Biochemist: The target is a poly [ADP-ribose] polymerase, possibly just one domain of it: VFGFGQDVQICRYHQIYVMYHGTTVAAAIQIIMNGFSQSKDGMLGRGVYVSRNQDKAARYPLGDQSDQVILKLRVNVGKVKKIDRQYNLMQKTWHDHGYDTAWVPAYCGMVKSGLEEDCVWDPKRIKVVGIVQAPPGYLPQLQQLVARYKK

The starting design is a 67-residue minibinder: DDDDEIYEAQEPVARALRRGLGRRYSKARLREILEFLDNQIAYNAGTKFARVLRRFYRAYLRRLRAQ

Modelled complex:
């Protein structure tokens, strides 16, 4: 365990933030019922990509957004590594160096949109707590599903 | 209020940092604590919690310089 002992351990488990994830209806159902799965790769490597910025989440899924769902999440970020420029050392290896979440700040030059993003290693740190956006015919069903599977 | 909810969720962090001021640490350990605080201050930029974290940063920095 890295950090500064037992006091740092508490910090890792009690850093809860509201975040968002944009996806499709089909994927949202799977996520609500079964939890997130790690992406195998991305700008920050393996993990679950989420953002505190709803506008970032609203850009996903890329391409056709006619069935977009934006999930509202509670995320225990743990020990965060700031990644604010393109480097090979920790950009995709932050977890091997003992970090729980990698974070790209807004307007740091790594992302053209300028919108911040997080990559969370362990899907168990993420709880779905609501729906911010869904196609009109799906909202009540998705809300009921979240209520049923909320842990 | 979202800001108040976030602050409450992070109060255990502040308590842990306060307890740490009463403990002895090596220079290497203090540098680790300061690195953690740097990342957290940036992550919480513009919030009440960032102001709290900056006060802790100054306190731990004084500890490092006193050794």
């Amino acid at each position: 365990v890295f950090g500064f002992g037992q006091d740092v351990q508490i910090c890792r488990y009690h850093q809860i933030y509201v975040m968002y994830h944009g996806t499709t209806v089909a994927a949202a159902i799977q996520i609500i019922m079964n939890g997130f799965s790690q992406s195998k790769d991305g700008m920050l490597g393996r993990g679950v990509y989420v953002s505190r910025n709803q506008d970032k989440a609203a850009r996903y899924p890329l391409g056709d957004q006619s069935d977009q769902v934006i999930l509202k999440l509670r995320v225990n970020v743990g020990k965060v590594k700031k990644i604010d420029r393109q480097y090979n050392l920790m950009q995709k290896t932050w977890h091997d160096h003992g970090y729980d979440t990698a974070w790209v700040p807004a307007y740091c030059g790594m992302v053209k949109s300028g919108l911040e993003e997080d990559c969370v290693w362990d899907p168990k740190r993420i709880k779905v707590v609501g729906i911010v956006q869904a196609p009109p015919g799906y909202l009540p069903q998705l809300q009921q599903l979240v209520a049923r599977y909320k842990k | 209020d979202d800001d108040d909810e976030i602050y409450e969720a992070q109060e255990p962090v502040a308590r842990a940092l306060r307890r740490g001021l009463g403990r002895r640490y090596s220079k290497a350990r203090l540098r680790e604590i300061l690195e953690f605080l740097d990342n957290q201050i940036a992550y919480n930029a513009g919030t009440k919690f960032a102001r709290v974290l900056r006060r802790f940063y100054r306190a731990y920095l004084r500890r490092l310089r006193a050794q």

Where do they meet?

Structural biologist: Every structure and binding effect we discuss is a computed prediction, not a measurement. The binder's first helix lies along target D7, C11, H14, Q15 and Y17. Its second helix runs from target F4 to K81, Y99 and W103, placing binder Y43 among target Y17, R52, V77, V80, W103 and D118. Each variant is compared with the parent sequence, meaning the best design so far.

Biochemist: Binder V13, in the first helix, rests against target C11 and Q15. How would V13->L change engagement with the target?

Structural biologist: Predicted engagement is about the same, so the parent sequence stays. Leucine contacts target I10 and Q15, and the binder shifts. Binder L17 reaches target I10, but the salt bridges to target D7 and K81 disappear. The extra packing may simply offset those losses.

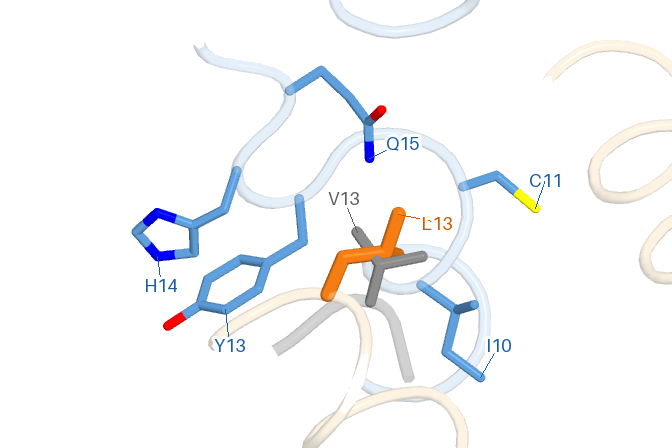
V13->L near target I10, C11 and Q15, with the old side chain gray, the new one orange and target residues blue. In every panel, a dashed line is a polar contact in that particular model; the text goes by what most predictions agree on, which may be fewer bonds.

Biochemist: In the second helix, E35 forms a salt bridge with target K81 and a hydrogen bond with Y99, while F36 touches target C11. Tell me whether E35->D + F36->V gains or loses affinity.

Structural biologist: Neither; predicted affinity hardly moves, and the pair is dropped. The shorter aspartate keeps target Y99 but loses K81, and valine meets target K79. The binder repositions, and its D2 pairs with target K72, perhaps compensating.

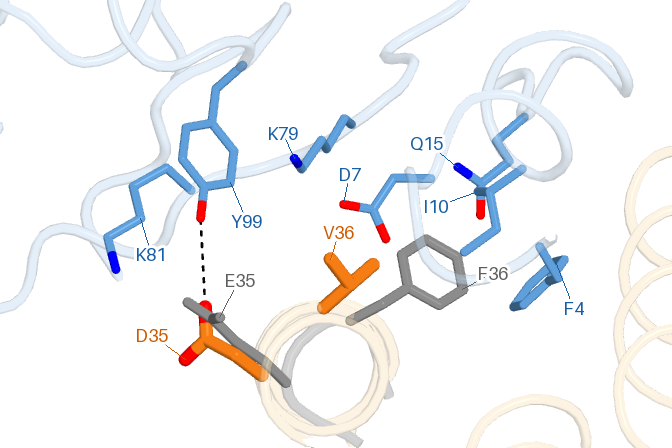
E35->D + F36->V, with target Q15, K79, K81 and Y99.

Biochemist: Take F36->Y alone, replacing that ring beside target C11. Gain, loss or no change?

Structural biologist: A predicted gain, and this becomes the parent sequence. Tyrosine lies against target F2 and I10, while binder I6 picks up target Y17. The ring seems to find a better hydrophobic seat. No hydrogen bond appears for its hydroxyl, so that group's role is unclear.

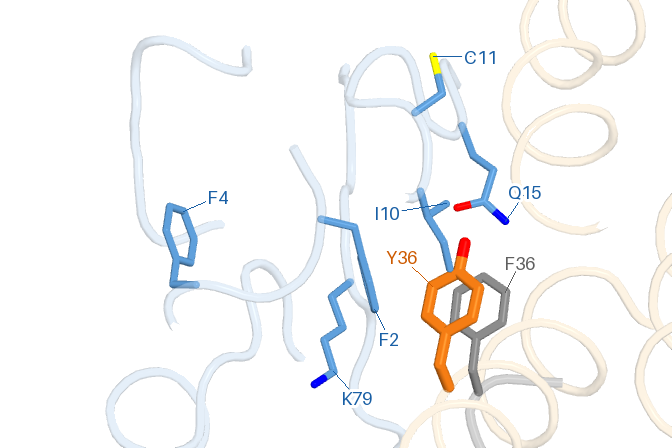
F36->Y, with target F2, F4, I10 and C11.

Biochemist: E5, early in the first helix, has a salt bridge to target R74. What would E5->Q do to engagement?

Structural biologist: The prediction leaves it essentially unchanged, and we keep the parent sequence. Glutamine settles against target V18, and binder E8 takes over the salt bridge. That substitute probably makes the charge at position 5 dispensable.

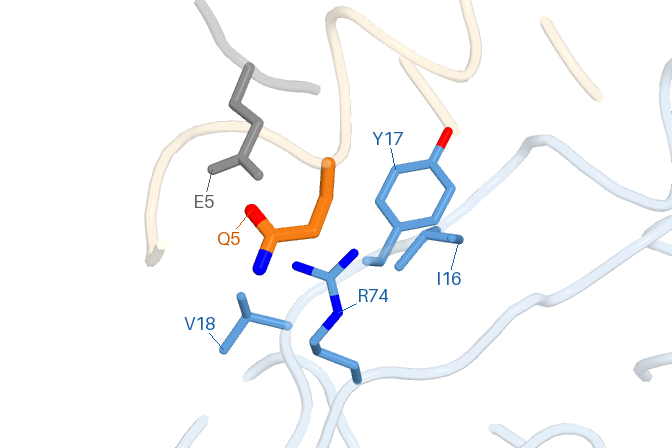
E5->Q near target V18 and R74, with the old binder laid onto the new pose.

Biochemist: Binder Y36 sits on target F2 and I10. Does Y36->W gain or lose affinity?

Structural biologist: It is predicted to lose affinity, so tyrosine stays. Tryptophan contacts target F4 and C11 instead. Binder E35 loses its salt bridge to target K81, and binder N39 its hydrogen bond to the backbone of target K82. The larger ring may unsettle these polar neighbors on the second helix.

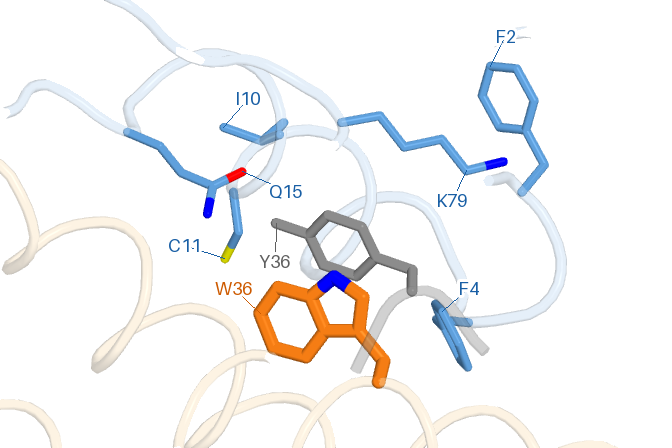
Y36->W, with target F2, F4, I10 and C11.

Biochemist: E5 pairs with target R74. Y43 fills its pocket in the target and hydrogen bonds to D118 and, through its backbone, to R52. Gain, loss or no change from E5->L + Y43->H?

Structural biologist: A large predicted loss, and the variant is discarded. No reliable binding arrangement emerges, so there are no new contacts to read. I suspect position 43, since histidine is smaller and lacks the hydroxyl suited to target D118, but the two edits cannot be separated here.

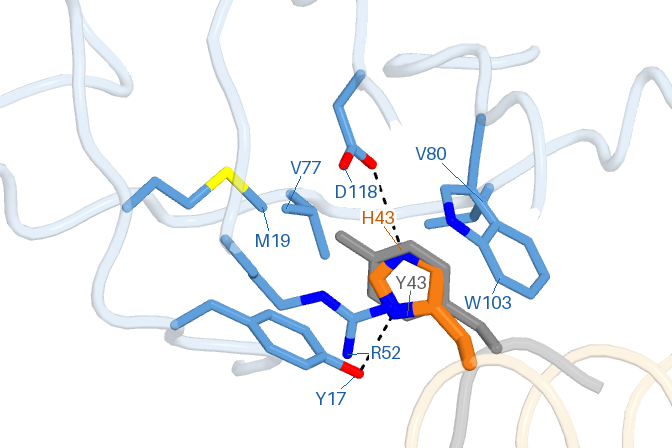
Y43->H, with target Y17, R52, V80, W103 and D118.

Biochemist: R19, in the first helix, makes no lasting contact with the target. How would R19->K affect engagement?

Structural biologist: Modelled engagement stays about level, as does our choice of parent sequence. Lysine finds no partner either, although binder Y36 adds a contact with target F4. Exchanging positive side chains away from the interface plausibly matters little in this pose.

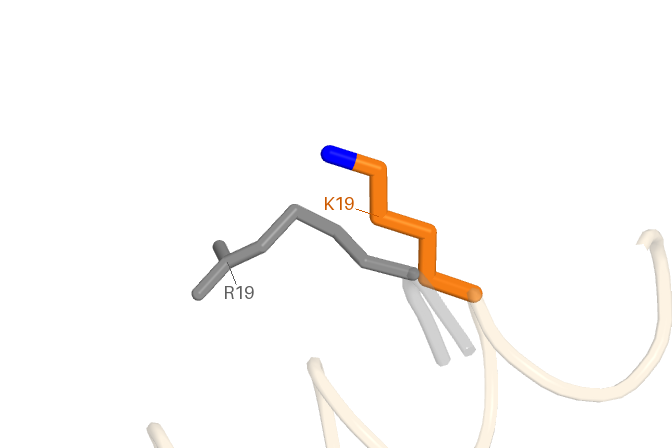
R19->K, with no target residue close enough to be drawn.

Biochemist: Consider E5->Q + E35->K + Y36->L. The old residues contact target R74, then K81 and Y99, then F2 and I10, respectively. Does affinity rise or fall?

Structural biologist: Predicted affinity falls, and none of these is carried forward. Q5 and K35 hold nothing steadily, L36 touches target R12, and the shifted binder loses its bond to the backbone of target K82. Lysine facing target K81 could be repulsive, and leucine gives up the aromatic surface, but the blame cannot be divided.

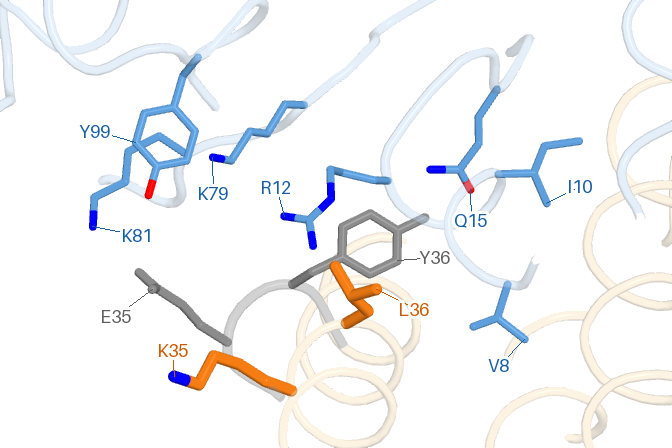
E35->K + Y36->L, with target I10, R12, K81 and Y99.

Biochemist: E5 pairs with target R74, P12 leans on target Y13, and Q40, in the second helix, hydrogen bonds to target Q15 and the G78 backbone. Gain, loss or no change from E5->Q + P12->R + Q40->T?

Structural biologist: A computed gain, so all three enter the parent sequence. Q5 packs against target R74 and hydrogen bonds to it, binder R12 meets target C11, and T40 only grazes target Y17. Binder Y36 also reaches target R12. Removing proline may help the first helix, since proline lacks the backbone hydrogen that helices use. E5->Q alone did little earlier, but no single edit can be credited.

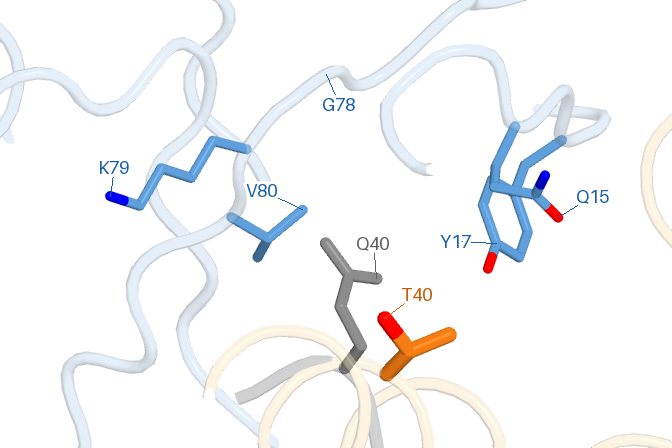
Q40->T, with target Q15, Y17 and G78.

Biochemist: Binder R12 now contacts target C11, R19 brushes target Q6, and I33, in the second helix, rests on target V8. How would R12->L + R19->K + I33->T change engagement?

Structural biologist: It weakens predicted engagement, so the parent sequence stands. L12 moves to target H14, K19 skims target F4 and G5, and T33 scarcely reaches target V8. Trading isoleucine for a smaller, polar residue could cost hydrophobic packing, though the other edits may contribute.

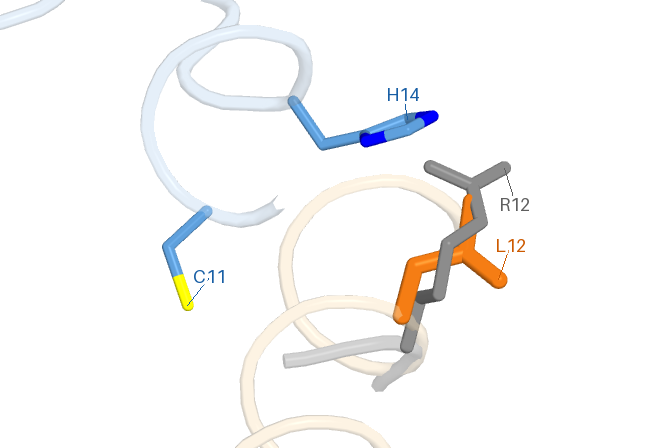
R12->L, with target C11 and H14.

Biochemist: R29, in the second helix, touches target Q9, and E35 hydrogen bonds to target Y99. F49, in the third helix, is just within reach of target Q15. Does R29->Y + E35->Y + F49->Y gain or lose affinity?

Structural biologist: It loses predicted affinity and is set aside. Y29 bonds to the backbone of target G5, Y35 packs against and bonds to target Y99, and Y49 remains peripheral. Meanwhile binder A16 leaves target D7, and binder Y36 leaves target R12. These contacts offer no clear explanation for the loss.

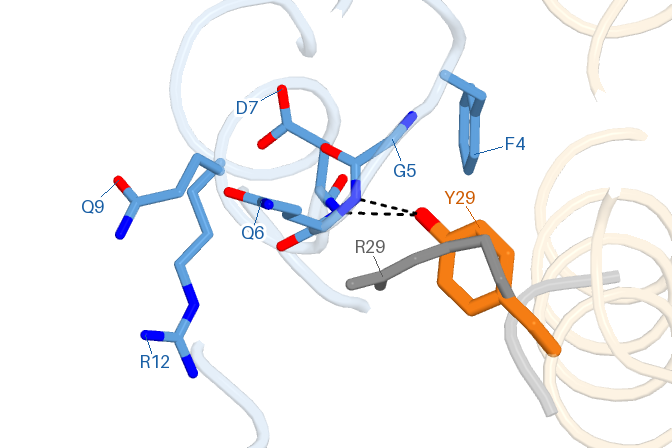
R29->Y, with target G5 and Q9.

Biochemist: In the current parent sequence, V13 lies against target C11 and R12. Gain, loss or no change from V13->L here?

Structural biologist: The prediction is a gain, and leucine joins the parent sequence. The pose shifts so that binder L13, R12 and A16 all gather on target Y13, although the salt bridge to target D7 goes. This edit made little difference in the starting design, so the intervening edits apparently let leucine exploit that aromatic ring.

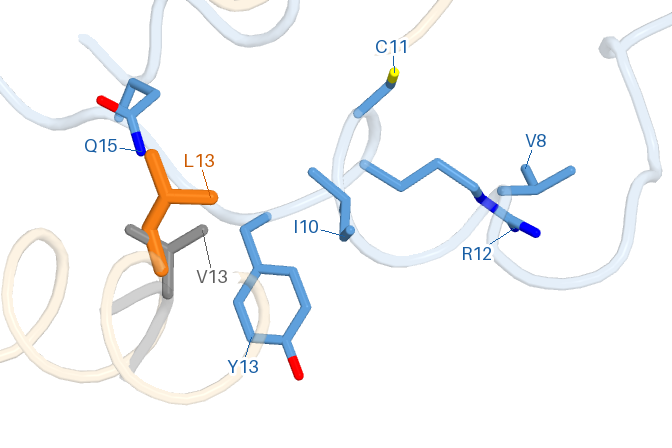
V13->L, with target C11, R12 and Y13.

Biochemist: Binder R19 now hydrogen bonds to target Y13. What would R19->K do to engagement in this setting?

Structural biologist: Predicted engagement weakens, so arginine stays. Lysine has no stable partner, and the contacts of binder Y36 with target K79 and binder N39 with target K82 also vanish. Arginine's reach and hydrogen-bonding tip seem to matter once there is a partner, which would explain why the earlier swap was neutral.

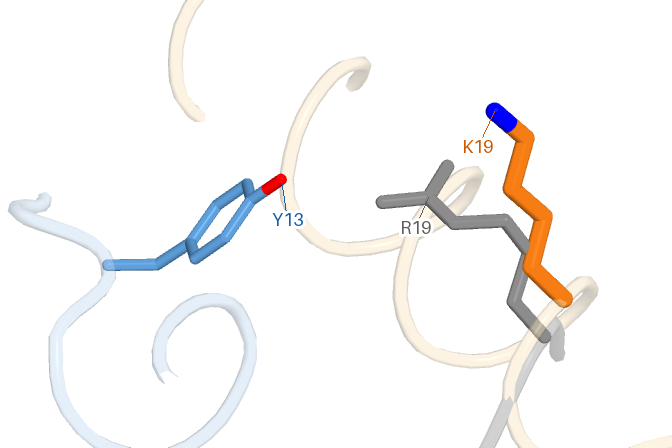
R19->K, with target Y13.

Biochemist: L17, in the first helix, sits against target I10. Tell me whether L17->R gains or loses affinity.

Structural biologist: It loses a great deal of predicted affinity and is not kept. Arginine makes no persistent target contact, and the binder shifts, with its I6 and A9 leaving target I16 and its D2 leaving target R74. A charge probably suits this hydrophobic spot poorly, and it might also disturb packing between the binder's own helices.

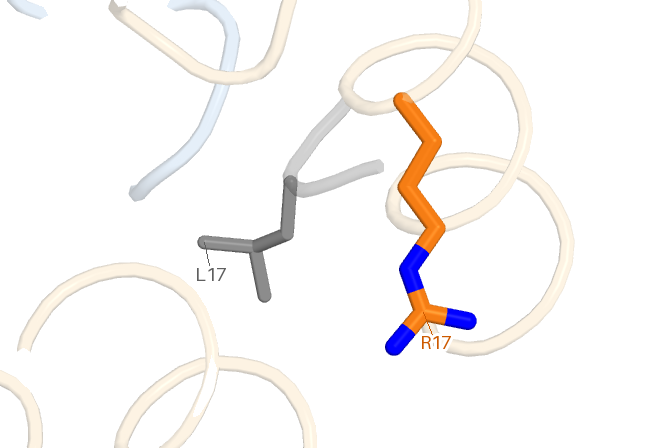
L17->R, with the old binder laid onto the new pose and no target residue close enough to be drawn.

Biochemist: D2, at the start of the first helix, forms salt bridges with target K72 and R74. D38, in the second, has no regular target partner. Gain, loss or no change from D2->L + D38->E?

Structural biologist: A predicted gain, giving a new parent sequence. L2 packs against target V18 and R74, while E38 remains unengaged. Binder A9 gains a backbone hydrogen bond with target Q15, though binder R19 releases target Y13. Hydrophobic cover on the target's strands may outweigh exposed salt bridges, but E38 could also help, since glutamate favors helices more than aspartate does.

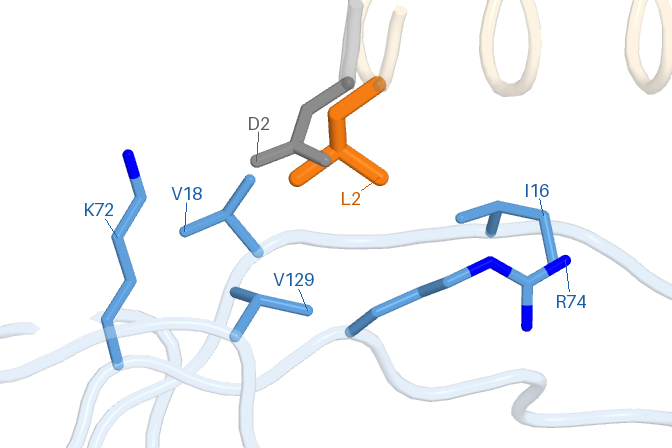
D2->L, with target V18, K72 and R74.

Biochemist: Q5 hydrogen bonds to target R74, and binder L13 rests on target Y13. How would Q5->E + L13->V change engagement?

Structural biologist: It is predicted to weaken engagement, so both edits are dropped. E5 restores the salt bridge to target R74, and V13 returns to target C11 and R12. Binder A9 loses its packing on target H14 and Q15. Giving up leucine is the likelier cause, given the earlier single edits, though this pair does not isolate it.

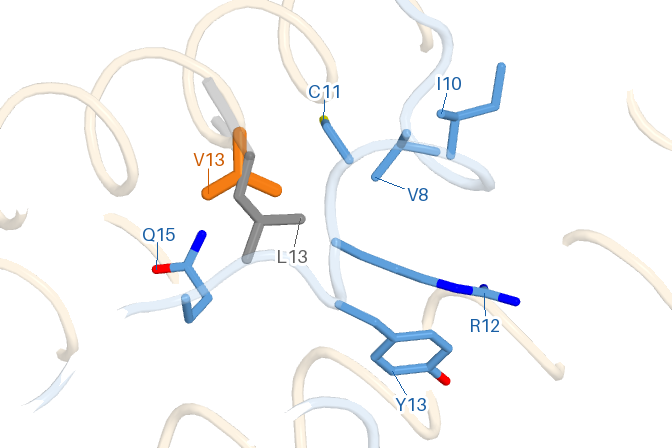
L13->V, with target C11, R12 and Y13.

Biochemist: Which design is best overall?

Structural biologist: The one carrying D2->L + E5->Q + P12->R + V13->L + F36->Y + D38->E + Q40->T. It has a confidently modelled interface and is predicted to bind far better than the starting design: DLDDQIYEAQERLARALRRGLGRRYSKARLREILEYLENTIAYNAGTKFARVLRRFYRAYLRRLRAQ

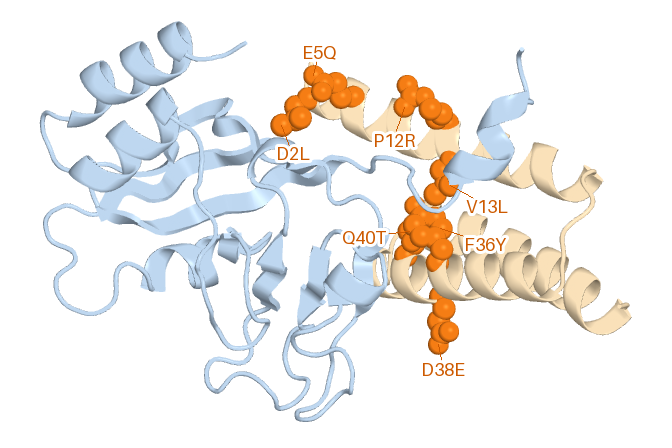
The whole final complex, with the target pale blue, the binder pale orange and side chains that differ from the start as orange spheres.

Biochemist: So what does this target want from a binder?

Structural biologist: On the second helix, the predictions favor keeping Y43 in the pocket around target W103 and D118, flanked by binder N39 bonding to the backbone of target K82 and binder N44 bonding to target Y17. They favor tyrosine at 36 over phenylalanine or tryptophan, and the best design retains an acid at 35 facing target K81 and Y99.

On the first helix, they favor hydrophobic side chains: L2 on target V18, I6 on target I16, L13 on target Y13, and leucine at 17. Glutamine at 5 serves target R74 without a charge, and arginine is preferable to lysine at 19 when it can reach target Y13.

They argue against arginine at 17 and tryptophan at 36, and, less certainly because other edits came along, against histidine at 43, lysine at 35 and threonine at 33. A salt bridge alone does not guarantee a predicted gain, and a neutral edit can deserve another look once the rest of the binder changes.